A binder for this site had to cover exposed hydrophobic side chains while also satisfying the charged groups and backbone around them. Burying a nonpolar surface is generally favorable, but burying a polar group without a partner is costly. The target was an Imm10 family immunity protein from Streptomyces, possibly a single domain of it, and the starting design was an 89-residue minibinder.

Target: MRRLDWTINAVTANENPSDSCFIVGISADEYGDDGHFIFQSGLNDPSEQDRRLGLDTYCVLNEEARVSYGCIKKVTLSPTKIQFEFSAEAAARFELPDQEIEIDIAPEVDISPLRNGLQRVLTYGNPNKIPEMNL

Starting design: MIEEILEKGEEILEEVLEKLKDKEFDIDPPVYIKPVGSSDSDEEINAEDLDFEKMDKYYDEENNLFFASIRDKNDGTRIYLIVIDFNDL

The predicted pose of the binder on its target:
């Protein structure tokens, strides 16, 4: 388990109907100039083509716009931190120091939107890709 | 070989990118263009909005798929995937 060098100071969770997606974001600041992760899913069930291409699940994006689908094995959320276990491939793609990472949450941040958003976005689509969730 | 697969993927990707730059959006299987994190999209891609200078590429060996992501210049959260399905090559 390695702690990342940034702290969550901003959380978003909202539908984006024009792009047909649901978005959850955690970031170091509200402008996104430092570390962040975005979790994204569709609003409708995946198509057969999506299933064939492995796009029938949520995706994760980082501040370098690197993308990985269905790549979280476990997530644990508390008022003060969030912990992720990523697949080895995703950890490499995001250039993470470890598959298991921890990110501190600033004490002012209300985690209720984050908890509810993650519950929704990470359970989208392919049930084989849903992480172990301790929210 | 992984190196040969990556070279082939890069070649096909280059052809796709030239079509997008020339506004030729007739992209056929085994190549697909998908908006990231969306279940359905019939949204047209506006090549003028794409940032061709920053792309992330990877090969999914288990499923034999080559991926490239490209982001919108104006909205960094809007990303498209170019998918090349090597099972159909």

All structures and binding outcomes described here were computed, and none was measured. At each step, a script made one edit to the running best, and the result was compared with that design.

## Step 1: Lys34Tyr

The binder's Lys34, on its first strand, formed a salt bridge with the target's Asp50, hydrogen-bonded to Gln49 and lay against Leu55. Lys34Tyr was predicted to impair binding. Tyrosine hydrogen-bonded to both polar partners and touched Leu53 and Leu55, but these contacts apparently could not replace the charge pair.

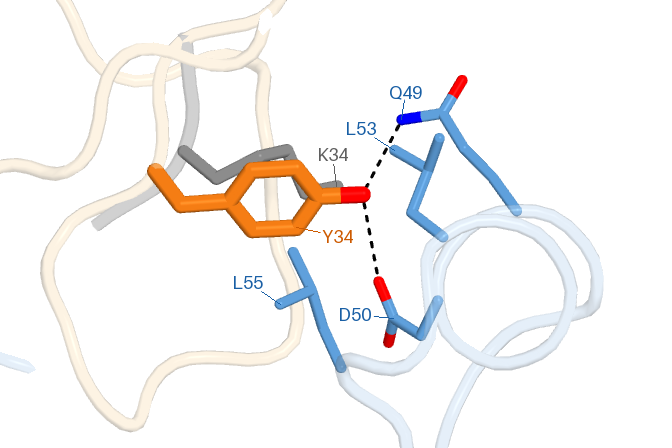
Lys34Tyr beside the target's Gln49, Asp50, Leu53 and Leu55, with the old side chain gray, the new one orange and target residues blue. The close-ups each come from a single predicted structure, whose polar contacts are dashed; the text counts only contacts that most of the models share.

## Step 2: Ser69Arg

Ser69, on the binder's third strand, only grazed the target's Ala65 and Val67. With Ser69Arg, the modelled interaction got much weaker. The binder could no longer be placed reliably, perhaps because a long, charged side chain did not fit against this nonpolar patch.

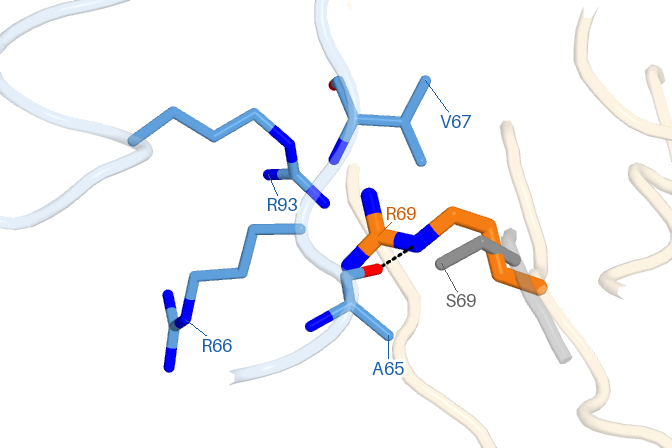
Ser69Arg with the target's Ala65, Arg66, Val67 and Arg93.

## Step 3: Lys34Met

Lys34Met put an uncharged chain of similar length in place of the lysine that met the target's Gln49, Asp50 and Leu55. The modelled interface deteriorated. Methionine kept only the Leu55 contact, again suggesting that the positive charge mattered.

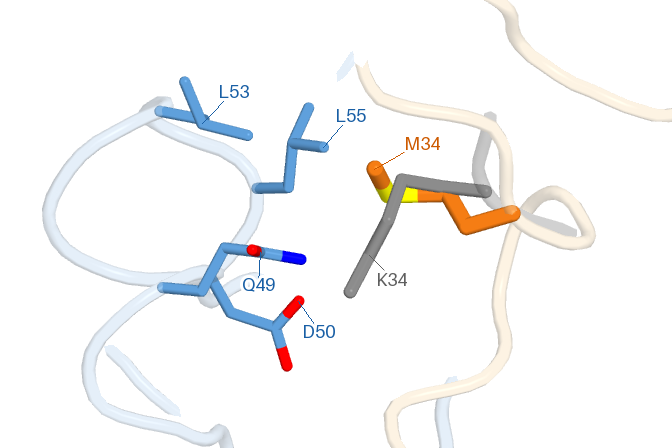
Lys34Met with the target's Gln49, Asp50, Leu53 and Leu55.

## Step 4: Leu65Glu

The binder's Leu65, on the third strand, rested against the target's Leu53. Leu65Glu left predicted binding about the same. Glutamate still touched Leu53, presumably through its methylene groups, and the binder's Glu62 gained a salt bridge with the target's Lys129.

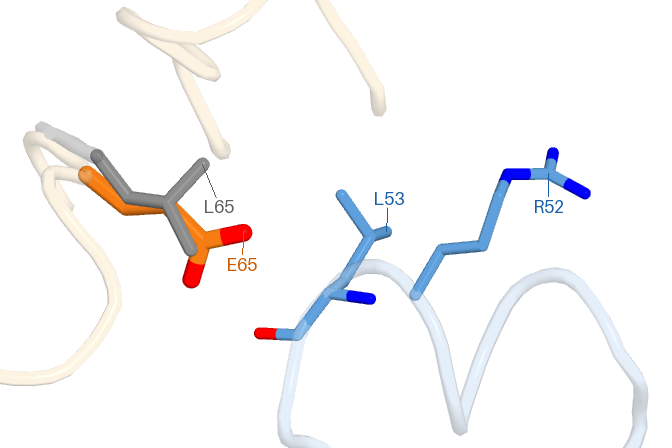
Leu65Glu near the target's Arg52 and Leu53.

## Step 5: Glu11Lys

Glu11Lys reversed a charge on the binder's first helix, where the glutamate had no lasting contact with the target. By the score, the two designs were about level. Lysine found no partner either, as expected away from the interface.

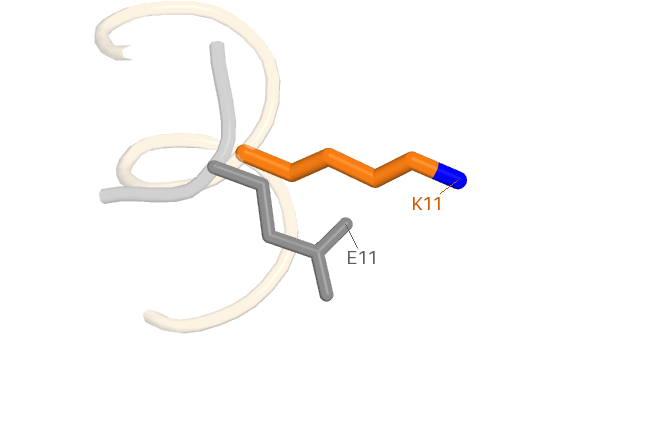
Glu11Lys, with no target residue close enough to be drawn.

## Step 6: Leu81Val

On the binder's fourth strand, Leu81 touched the target's Leu55 and Tyr69. Leu81Val was predicted to weaken binding. Valine lost Leu55 and merely brushed Tyr69, so it probably lacked the necessary reach. The binder's Phe67 picked up a Leu55 contact, apparently without making up the loss.

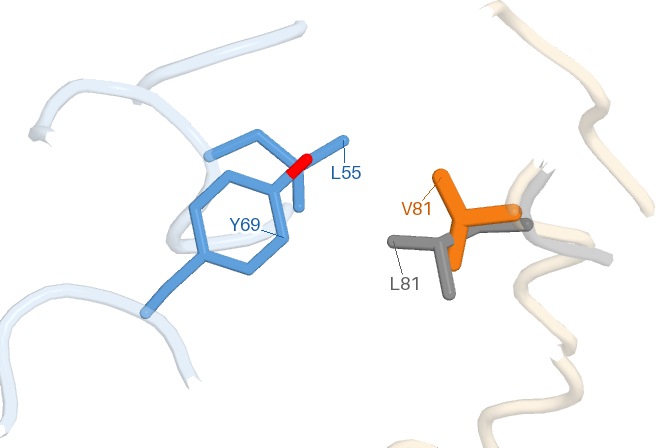
Leu81Val with the target's Leu55 and Tyr69.

## Step 7: Pro35Leu

The binder's Pro35, on the first strand, made only a glancing contact with the target's Tyr69. Pro35Leu was predicted to improve binding and became the running best. Leucine lay against the target's Asp19, while the binder's Ser39 gained hydrogen bonds to the backbone of Ser20, taking over from Ser38. Removing proline's ring may have let the adjoining loop settle more favorably.

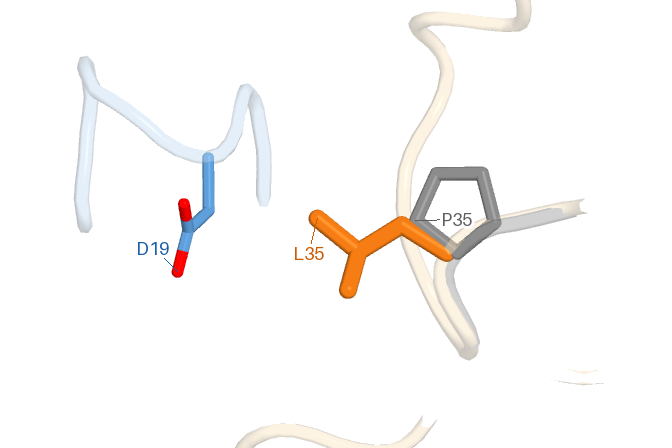
Pro35Leu beside the target's Asp19.

## Step 8: Ser39Pro

In that binder loop, Ser39 hydrogen-bonded to the target's backbone at Ser20, Leu43 and Asn44, and touched Gly42. After Ser39Pro, the modelled interaction got weaker. Proline contacted Gly42 and Asp50 but made none of those hydrogen bonds. Its lack of both a hydroxyl and a backbone NH was the likely cause.

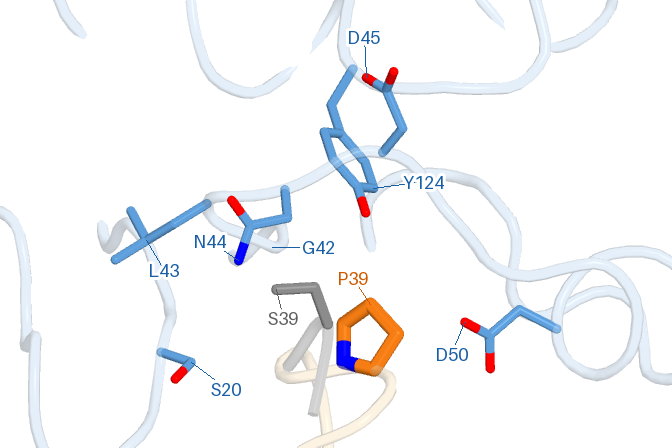
Ser39Pro among target residues including Ser20, Gly42, Leu43, Asn44 and Asp50.

## Step 9: Ser69Thr

Ser69Thr added a methyl group to the binder serine that skimmed the target's Ala65 and Val67. Predicted binding was essentially unchanged, and the edit was not kept. Threonine sat more firmly against Val67, but the binder's Lys34 lost Gln49 and its Arg71 lost Ala65, possibly cancelling any benefit.

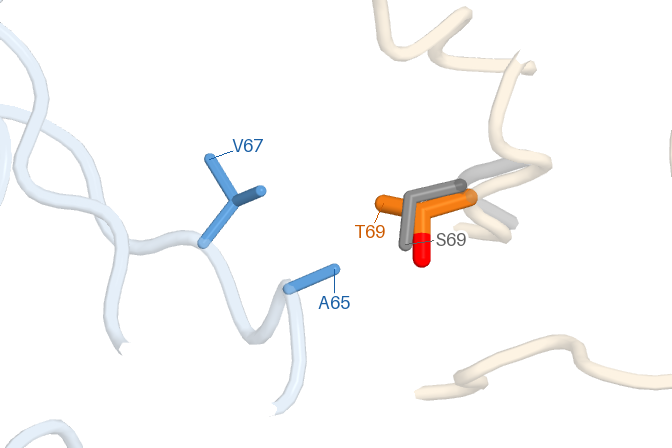
Ser69Thr with the target's Ala65 and Val67.

## Step 10: Asp56Tyr

Asp56, on the binder's second strand, lay against the target's Arg66. With Asp56Tyr, the modelled interface improved, and this edit joined Pro35Leu in the running best. Tyrosine spanned the target's Glu64, Ala65 and Arg66 and hydrogen-bonded to the Glu64 backbone. That broader coverage plausibly explained the gain.

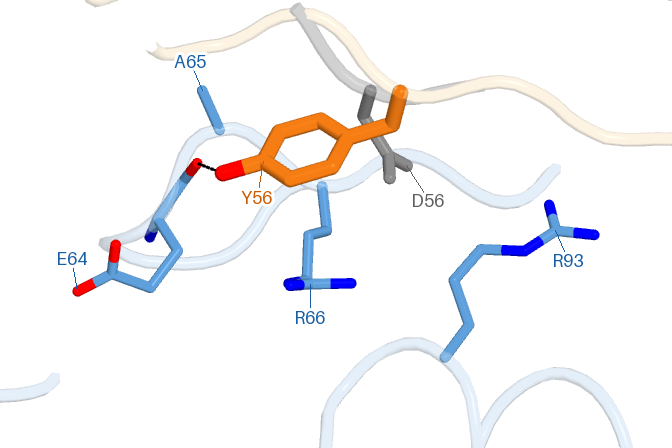
Asp56Tyr with the target's Glu64, Ala65, Arg66 and Arg93.

## Step 11: Ile79Val

The binder's Ile79, on the fourth strand, covered the target's Leu61, Ala65 and Val67. Ile79Val made no appreciable difference to predicted binding, so isoleucine stayed. Valine lost Ala65 but held the two larger side chains, which seemed to be enough.

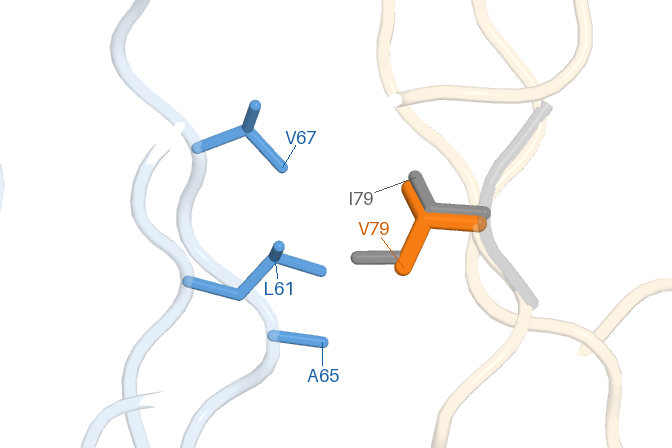
Ile79Val with the target's Leu61, Ala65 and Val67.

## Step 12: Lys34Tyr

Lys34Tyr returned, now alongside Leu35 and Tyr56, with the binder's lysine still engaging the target's Gln49, Asp50 and Leu55. The variant was far inferior by the score. Tyrosine made the same contacts as in step 1, again without a salt bridge. The contacts did not explain why the penalty was larger this time.

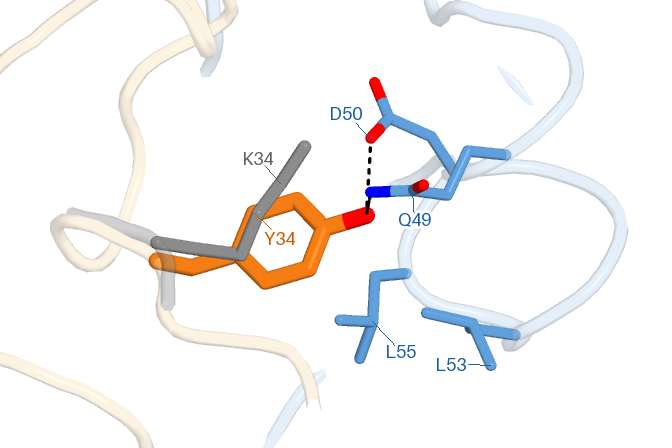
Lys34Tyr with the target's Gln49, Asp50, Leu53 and Leu55.

## Step 13: Leu81Ile

Leu81Ile swapped in an isomer of the binder leucine that rested on the target's Leu55. This was predicted to impair binding. Like valine, isoleucine lost Leu55 and only grazed Tyr69. Both branch next to the backbone, suggesting that shape mattered here as well as size.

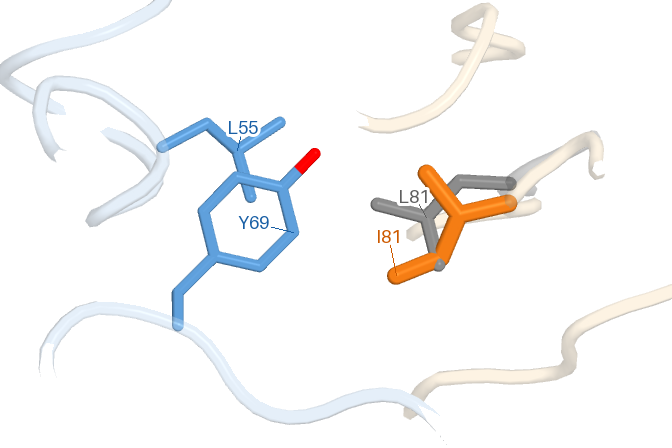
Leu81Ile with the target's Leu55 and Tyr69.

## Step 14: Asn46Asp

Asn46 sat in a binder loop with no persistent partner on the target. Asn46Asp neither strengthened nor weakened the modelled interaction noticeably. Aspartate also stayed clear of the target, which probably made its charge unimportant.

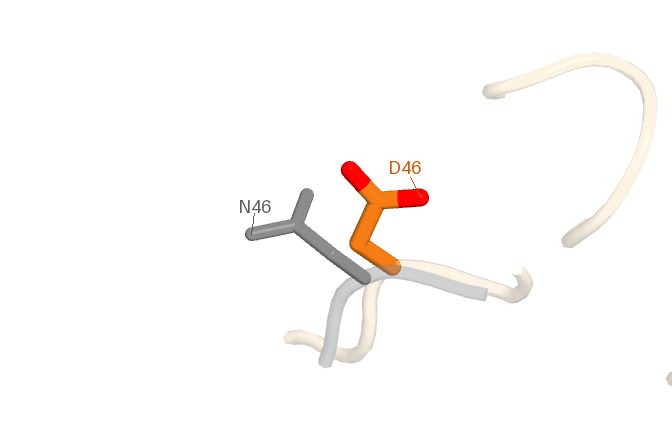
Asn46Asp, with no target residue near enough to be shown.

## Step 15: Tyr58Asp

The binder's Tyr58, on the second strand, leaned on the target's Arg93. Tyr58Asp came out about even by the score and was not carried forward. Aspartate formed a salt bridge with Arg93, but the binder's Asp60 came close to the like-charged Glu89, and its Lys34 lost Gln49 and Leu55. Gains and losses may have balanced.

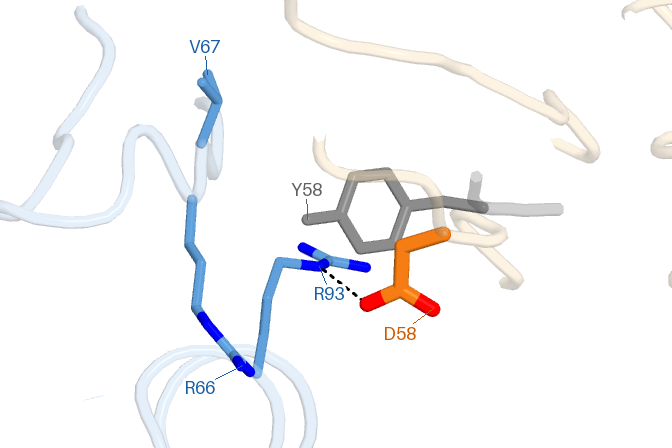
Tyr58Asp with the target's Arg66, Val67 and Arg93.

## Step 16: Tyr56Trp

Tyr56Trp enlarged the binder ring that covered the target's Glu64, Ala65 and Arg66. The modelled interaction got weaker. Tryptophan retained the backbone hydrogen bond and the Arg66 contact, but no longer packed against Glu64 or Ala65. The binder's Lys54 also lost its salt bridge with Glu64. The larger ring apparently fitted this surface less well.

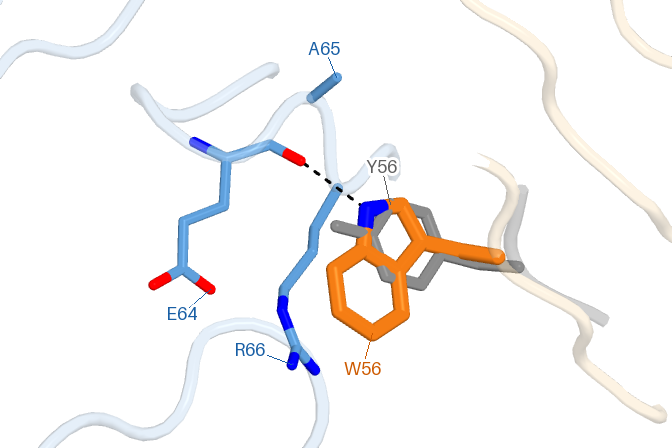
Tyr56Trp with the target's Glu64, Ala65 and Arg66.

## Step 17: Ser69Gly

Ser69Gly removed the binder side chain that lightly touched the target's Ala65 and Val67. The edit was predicted to weaken binding. Glycine made no lasting contact, and the binder's Lys54 and Tyr56 lost their polar links to the target's Glu64. Since serine and threonine were both tolerated, a small side chain may have steadied this strand and its neighbors.

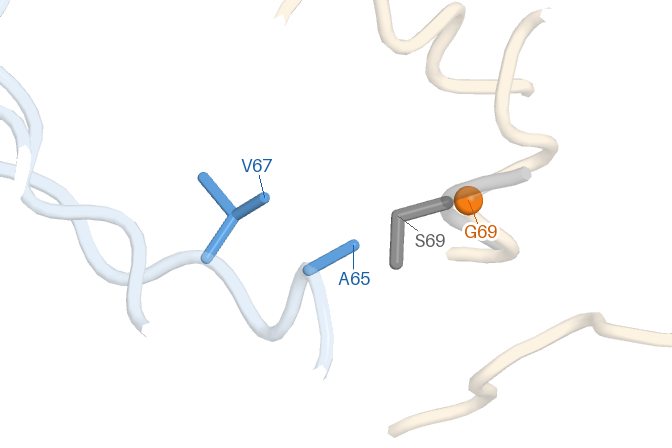
Ser69Gly with the target's Ala65 and Val67.

## What the predictions favored

The overall best design carried Pro35Leu and Asp56Tyr. It was far superior to the start by the score, and its interface was modelled with confidence.

Final design: MIEEILEKGEEILEEVLEKLKDKEFDIDPPVYIKLVGSSDSDEEINAEDLDFEKMYKYYDEENNLFFASIRDKNDGTRIYLIVIDFNDL

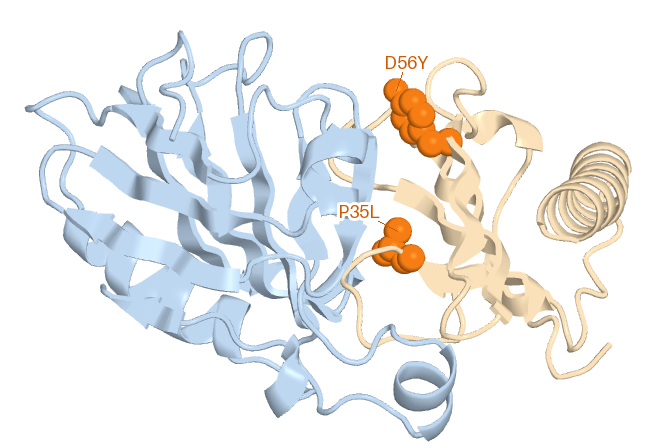
The whole final complex, with the target pale blue, the binder pale orange and the side chains that differ from the start as orange spheres.

The predictions favored a binder that matched each part of the site with its own chemistry. On the polar side, that meant lysine at binder position 34 to pair with the target's Asp50, and serine at 39 to hydrogen-bond to the target's backbone. Leucine was preferred to proline at 35, beside the target's Asp19, and tyrosine to aspartate or tryptophan at 56, across the target's Glu64 to Arg66.

Over the nonpolar surface, the models favored leucine at binder position 81 to reach the target's Leu55, isoleucine or valine at 79 to cover Leu61 and Val67, and serine or threonine at 69. Binder positions 11, 46, 58 and 65 each tolerated the one alternative tried. The changes to avoid, according to the predictions, were an uncharged residue at 34, proline at 39, a beta-branched side chain at 81, and glycine or especially arginine at 69.